# Reshaping a nanobody against a bacterial thioredoxin family protein

Our target is a bacterial thioredoxin family protein: MKEVKLFMFDGCPHCRRAQELIDAILAEHPEYARVPLTVIDERLHPEVADQHDYYYVPTLFVGGEKLMEGAPSREAIEKVFARAVEA

Our starting binder is a nanobody: QVQLQESGGGLVQPGGSLRLSCAASGDVSKIKWVGWYRQSPGKQRELVATIDSDDDTYHVYSVKGRFTISRENAKNAWYLQMNSLKPEDTGVYYCHAKLWGGGGSWGQGTQVTVSS

Co-folded model of the target and the binder:
């Protein structure tokens, strides 16, 4: 299985929505809880954010692959975790 | 490419003020947001304040009420007004520009020393 990275910044409404959806999905799917999840505030850690290719937050990567960028949806985030487990 | 140059650092007594400037050149239309960061001796670089293209600002708790980030679009410049300086504010201050489409640029830094 591969690491999931969430790029965000504190105070971003879409980012808060994404984190709420992640929390709900992990509560409903204990099998996803084993996936390494790293949350990166792009403003606190610009050196990490600068190494990744994205335009908007929130953005989710699985390994090095960007799978969701922009306004979050439950369906998109479920696919991210399913992809991370299957890899 | 975006290049950044900081200025305005110096030696100041506790309670004093400094204004830092960050001038951008190159492809400045790609700048998504700008932040000021500082690195104290023996510590990792830390966030001080950010301002985005909508002029929304954020200041870390330790500087809130004392420091103010701002920008001047006509000059492609960003500023950090630092008031009520304390010895713990001593460090090298860097500006960083996050770019649309990924990546970012750092300036070379400007030294701020607050010492009695």
């Amino acid at each position: 299985m591969k690491e999931v990275k969430l790029f965000m910044f504190d105070g971003c409404p879409h980012c808060r929505r994404a984190q709420e959806l992640i929390d709900a999905i992990l509560a409903e799917h204990p099998e996803y809880a084993r996936v390494p999840l790293t949350v990166i505030d792009e403003r606190l850690h610009p050196e990490v954010a600068d190494q990744h290719d994205y335009y908007y937050v929130p953005t989710l990567f699985v390994g090095g692959e960007k799978l969701m960028e922009g306004a979050p949806s439950r369906e998109a985030i479920e696919k991210v975790f399913a992809r991370a487990v299957e890899a | 490419q975006v290049q950044l140059q900081e200025s305005g650092g110096g030696l100041v007594q506790p309670g004093g003020s400094l204004r830092l400037s960050c001038a951008a050149s190159g492809d400045v239309s790609k700048i998504k947001w700008v932040g000021w960061y500082r690195q104290s001796p023996g510590k990792q670089r830390e966030l001080v304040a950010t301002i985005d293209s909508d002029d929304d600002t954020y200041h870390v708790y330790s500087v809130k009420g004392r420091f103010t980030i701002s920008r001047e679009n006509a000059k492609n410049a960003w500023y950090l007004q630092m008031n009520s300086l304390k010895p713990e504010d001593t460090g090298v201050y860097y500006c960083h520009a996050k770019l649309w489409g990924g990546g970012g640029s750092w300036g070379q830094g400007t030294q701020v020393t607050v010492s009695s």

Numbering runs sequentially along each chain, without an antibody scheme. All structures and binding outcomes here are computed, not measured.

The site runs from the target's Glu42 to Val57, with Phe9 nearby. Nanobody CDR1 and CDR2 meet the loop bearing Glu42 and Arg43, framework residues cover Leu44 and Pro46, and CDR3 follows the helix at Asp50 into a loop with three consecutive tyrosines.

## G103F

We begin in CDR3, where G103F likely leaves complex formation about the same. The binder's Gly103 only grazes the target's Asp50 and His52, while phenylalanine lies against everything from Asp50 to Asp53. This polar stretch may offer a hydrophobic ring little reward. We keep the starting design.

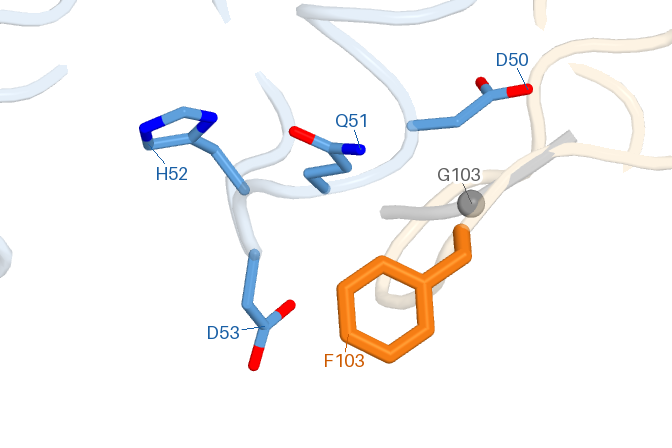
G103F beside the target's Asp50 to Asp53, with the old side chain gray, the new one orange and target residues blue. Each close-up shows one of several predicted models, with close polar atoms joined by dashes; a bond that most other predictions lack is treated as absent in the text.

## W33M, G101A and G103F

In silico, this trio should lower affinity. Originally, the binder's Trp33 in CDR1 hydrogen-bonds to the target's Glu42 and rests on Glu42 and Arg43. The mutant has no reliable pose, so we cannot read new contacts. Since G103F alone is tolerated, suspicion falls on the other two mutations or the combination.

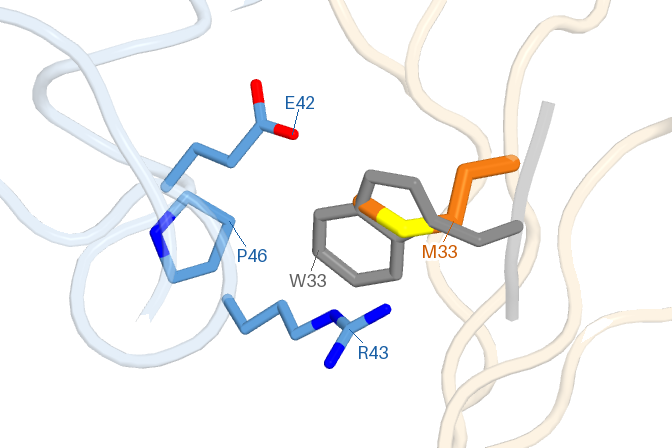
W33M with the target's Glu42, Arg43 and Pro46.

## G101S, G102A and G104N

With these CDR3 mutations, predicted association deteriorates. The binder's Ser101 stays as peripheral as the glycine, and Asn104 settles against the target's Asp50. Position 102 trades its backbone hydrogen bond to the target's Tyr54 for contact with Asp53. That lost bond may matter, but none of the three is isolated.

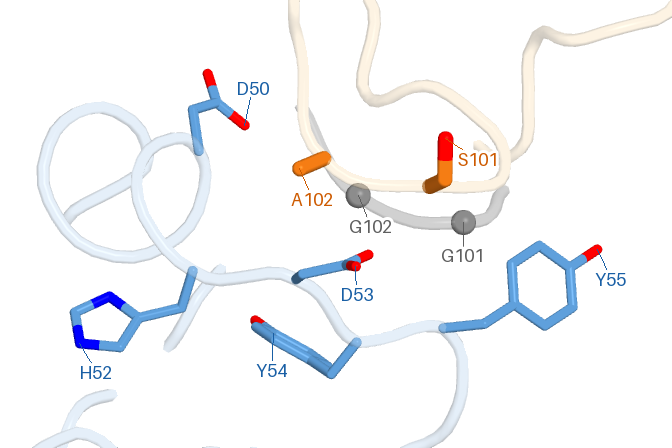
G102A and G101S near the target's Asp50 and His52 to Tyr55.

## H96Y, G102S and G104P

This CDR3 mutant is predicted to perform on par with the best design so far. The binder's Tyr96 reproduces histidine's contact with the target's Pro46 and hydrogen bond to Asp50, and Pro104 leans on Asp50. Meanwhile, the binder's Ser102 lacks the bond to Tyr54, and its Trp33 lets go of Glu42. Gains and losses may cancel, and we still keep the starting design.

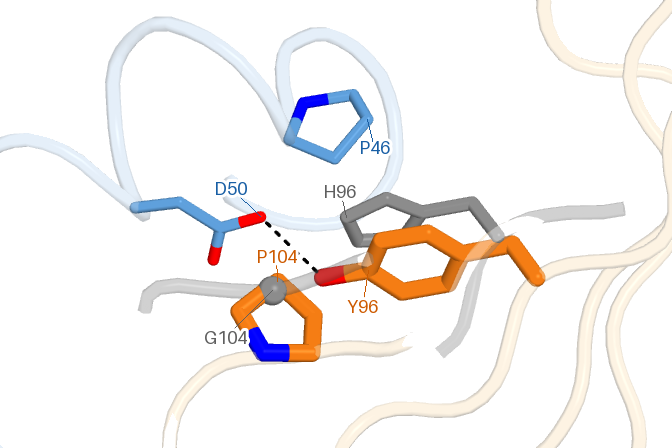
H96Y and G104P with the target's Pro46 and Asp50.

## G102P

If G102P is introduced alone, binding is expected to improve. Proline rests on the target's Asp53, and the backbone bond to the target's Tyr54 passes from binder position 102 to Gly101. The binder's Lys98 exchanges its salt bridge with Asp50 for packing against Ala49 and Asp50. Proline restricts the backbone, so it plausibly holds this glycine-rich loop in a useful shape. We carry G102P forward.

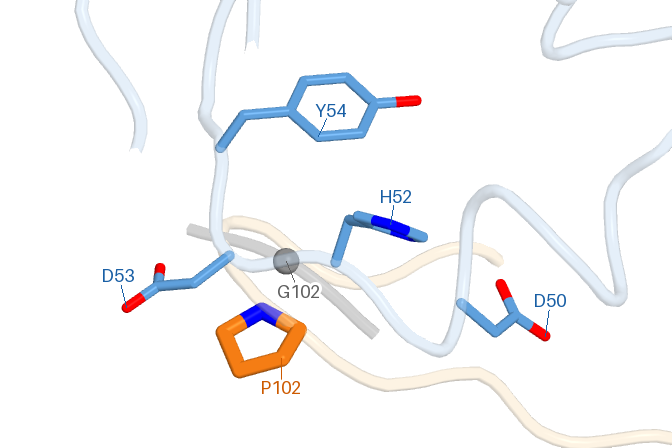
G102P beside the target's Asp50, His52, Asp53 and Tyr54.

## H96Y

Under H96Y, computed affinity hardly moves. Tyrosine keeps histidine's contact with the target's Pro46 but loses the hydrogen bond to Asp50, while the binder's Thr50 gains one to the target's Arg43. Either ring seems adequate here, and histidine stays.

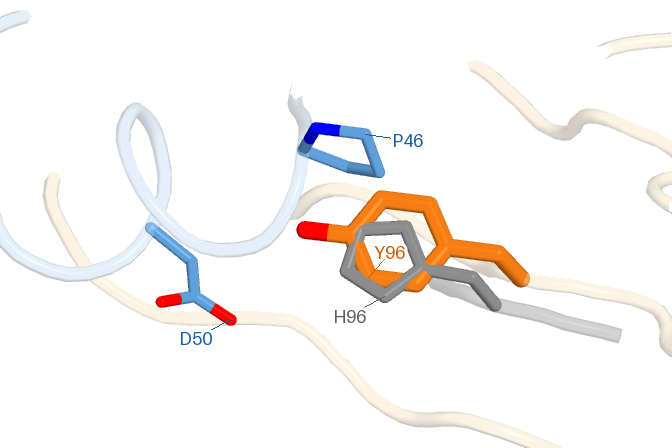
H96Y with the target's Pro46 and Asp50.

## G101L

G101L likely disfavors complex formation. The backbone bond from the binder's Gly101 to the target's Tyr54 disappears, and leucine merely brushes Tyr55. The binder's Lys98 returns to its salt bridge with Asp50, without rescuing the mutant. The loop may need glycine's conformational freedom next to the proline, so we retain it.

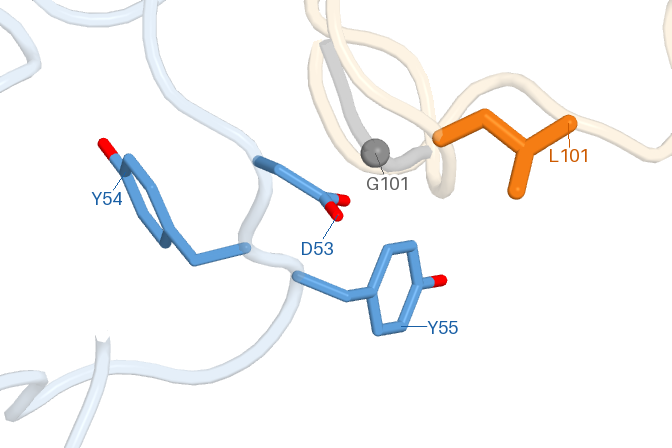
G101L beside the target's Asp53, Tyr54 and Tyr55.

## W33F

In silico, W33F should raise affinity. In the best design so far, the binder's Trp33 lies on the target's Glu42 and Arg43 with no hydrogen bond. Phenylalanine keeps both contacts, and the binder's Thr50 gains a hydrogen bond to Arg43. Perhaps the smaller ring gives the arginine room to settle. W33F joins G102P.

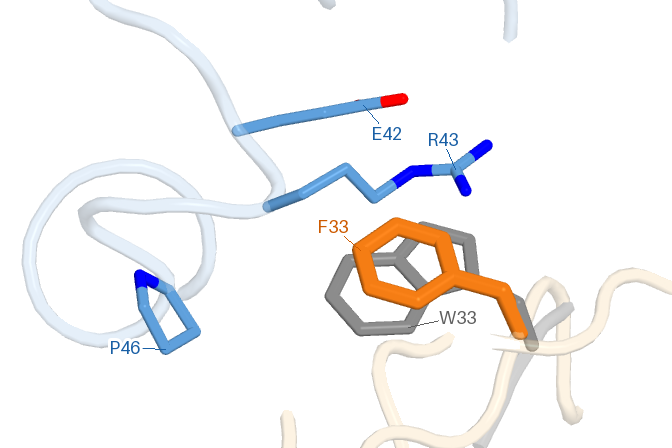
W33F with the target's Glu42, Arg43 and Pro46.

## S29R

With S29R, modelled association seems to hold. Neither serine nor arginine at this CDR1 position makes lasting contact with the target, so the added charge has no obvious partner. Serine stays.

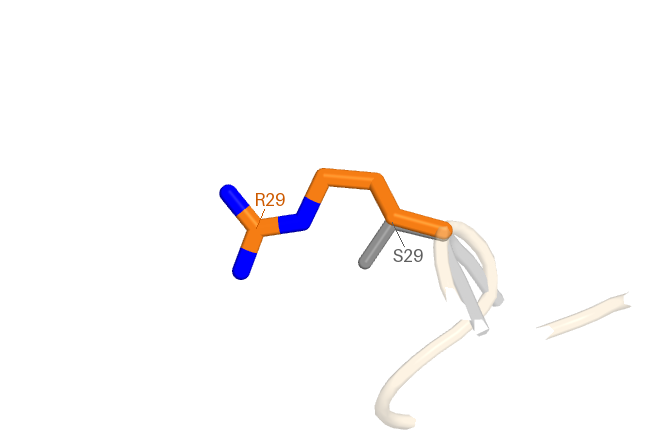
S29R, with no target residue close enough to be drawn.

## F33L, K98R and G104H

This mutant is predicted to perform far worse than the best design so far. It alters two working contacts, the binder's Phe33 on the target's Glu42 and Arg43, and its Lys98 on Ala49 and Asp50. No dependable pose emerges, and we cannot divide the blame from this mutant alone.

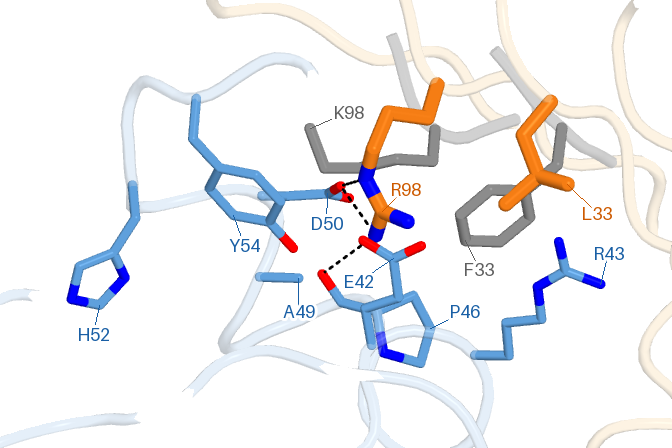
K98R and F33L with target residues including Glu42, Arg43, Ala49 and Asp50.

## T50F

If T50F enters CDR2, binding is expected to weaken sharply. The binder's threonine both touches and hydrogen-bonds to the target's Arg43. Phenylalanine still touches it but cannot make that bond, and the binder's Phe33 loses its own contact with Arg43. A second ring probably crowds this spot, so we keep threonine.

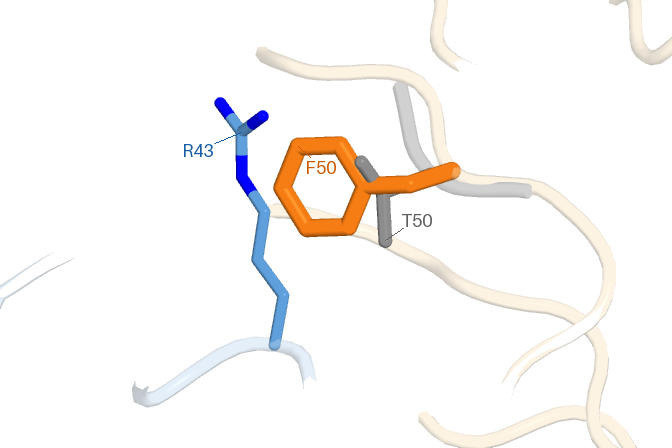
T50F with the target's Arg43.

## S29R, K32Y and L99F

Under these three mutations, computed affinity moves upward. In CDR1, the binder's Lys32 forms a salt bridge with the target's Glu42 and a hydrogen bond to the Tyr55 backbone. Tyr32 instead hydrogen-bonds to Glu42 and packs against it. Binder positions 29 and 99 make no persistent target contact before or after.

K32Y is a tempting explanation, but it is never tested alone, and L99F could act by shaping CDR3. All three go forward.

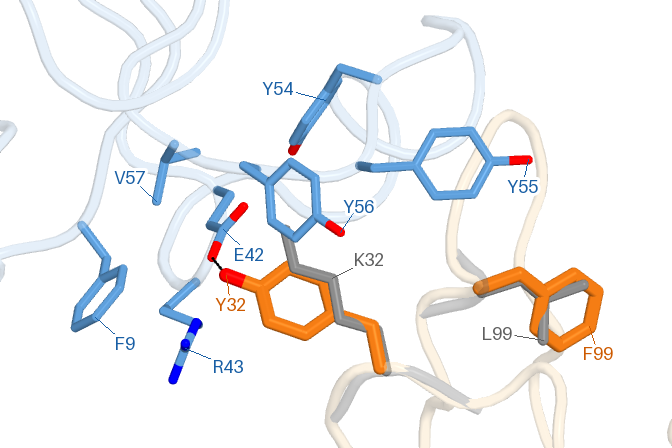
K32Y and L99F with target residues including Phe9, Glu42, Arg43 and Tyr54 to Val57.

## F33Y, G101L and G103R

This combination likely disfavors complex formation strongly. At this stage, the binder's Gly101 and Gly103 make backbone hydrogen bonds to the target's Tyr54 and Asp50, respectively. Both glycines are replaced, and the mutant finds no convincing pose. G101L is unfavorable alone in an earlier design, so we cannot judge tyrosine at 33 from this.

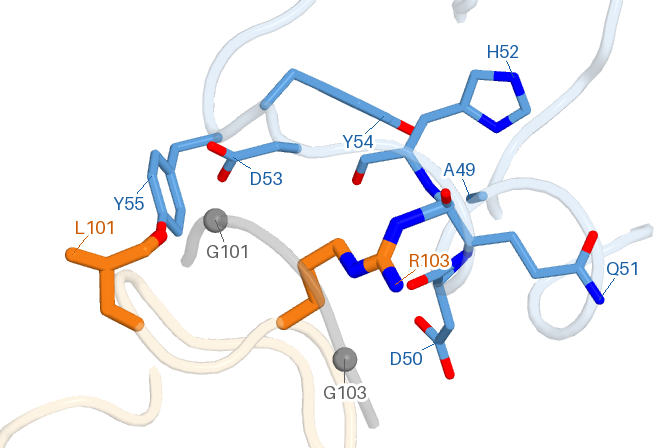
G103R and G101L along the target's Ala49 to Tyr55.

## F33W, W100R and P102G

In silico, these mutations should lower affinity greatly. The binder's Trp100 lies against the target's Tyr55 and Tyr56, whereas arginine reaches only Tyr55. Its Gly102 skims the surface where proline sat on Asp53, and its His96 stops packing on Asp50. Trp33 does hydrogen-bond to the target's Glu42, to no net benefit. Two earlier gains are undone here, so the cost of W100R itself is unknown.

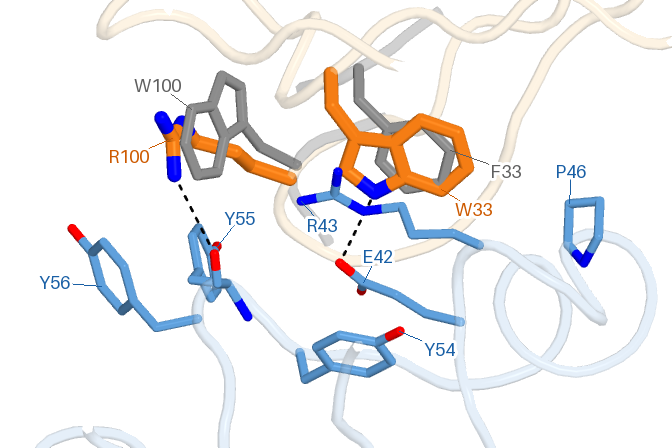
F33W and W100R with the target's Glu42, Arg43, Pro46 and Tyr54 to Tyr56.

## F33L

With F33L alone, predicted association deteriorates severely. Leucine scarcely reaches the target's Glu42 and Arg43, where phenylalanine sits firmly. The binder also loses Tyr32 packing on Glu42, the Thr50 bond to Arg43 and His96 packing on Asp50, although its Tyr58 now meets Arg43. Hydrophobicity alone seems insufficient, and a flat ring may organize the neighboring contacts. Phenylalanine stays.

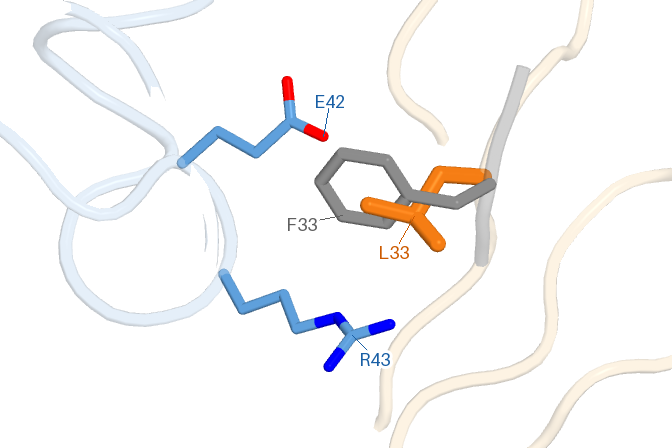
F33L with the target's Glu42 and Arg43.

## G103N

The G103N mutant is predicted to perform worse than the best design so far. The backbone bond from binder position 103 to the target's Asp50 survives, so the contacts do not explain the drop. We keep glycine.

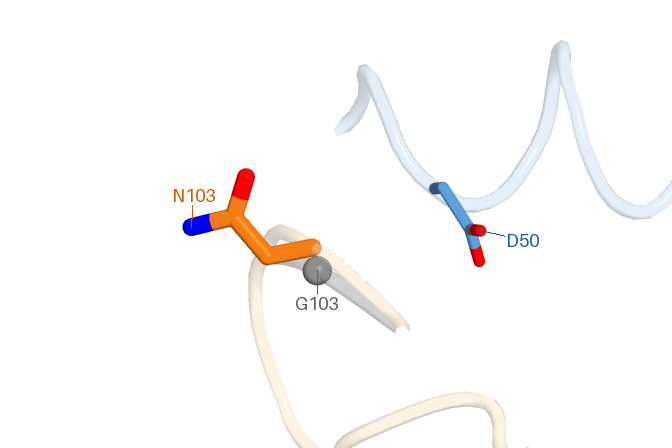
G103N with the target's Asp50.

## What this target wants

The best design overall carries S29R, K32Y, W33F, L99F and G102P. It is predicted to bind far better than the start, with a confidently modelled interface: QVQLQESGGGLVQPGGSLRLSCAASGDVRKIYFVGWYRQSPGKQRELVATIDSDDDTYHVYSVKGRFTISRENAKNAWYLQMNSLKPEDTGVYYCHAKFWGPGGSWGQGTQVTVSS

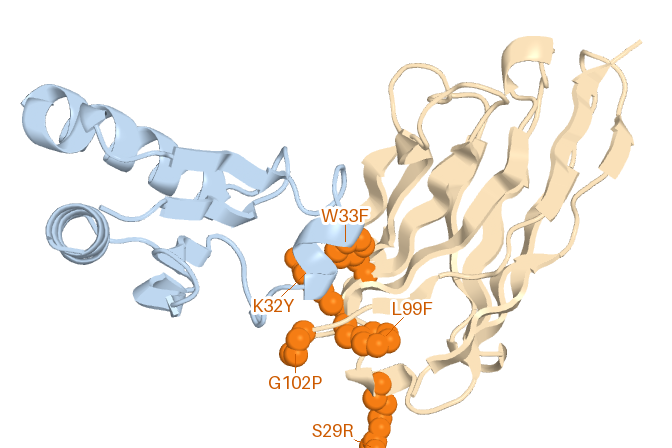
The final complex, with the target pale blue, the binder pale orange and side chains that differ from the start as orange spheres.

Around the target's Glu42 and Arg43, the predictions favor a compact aromatic ring at binder position 33 and a small hydrogen-bonding residue at 50. Tyrosine at 32 suits Glu42, though its benefit is shown only in combination. The framework's Tyr37, Leu47 and Trp106, never varied, cover the target's Arg43, Leu44 and Pro46.

Along the target's Pro46 to Tyr56, the favored CDR3 has a ring at 96, proline at 102, and glycines at 101 and 103 whose backbones bond to Tyr54 and Asp50. It retains Lys98 against Ala49 and Asp50, and Trp100 against Tyr55 and Tyr56, although neither is changed in isolation.

The predictions argue against leucine at binder position 33 or 101, a bulky ring at 50 and asparagine at 103. And although the site is acidic, the favored design ends up without either starting salt bridge, relying instead on close packing and hydrogen bonds.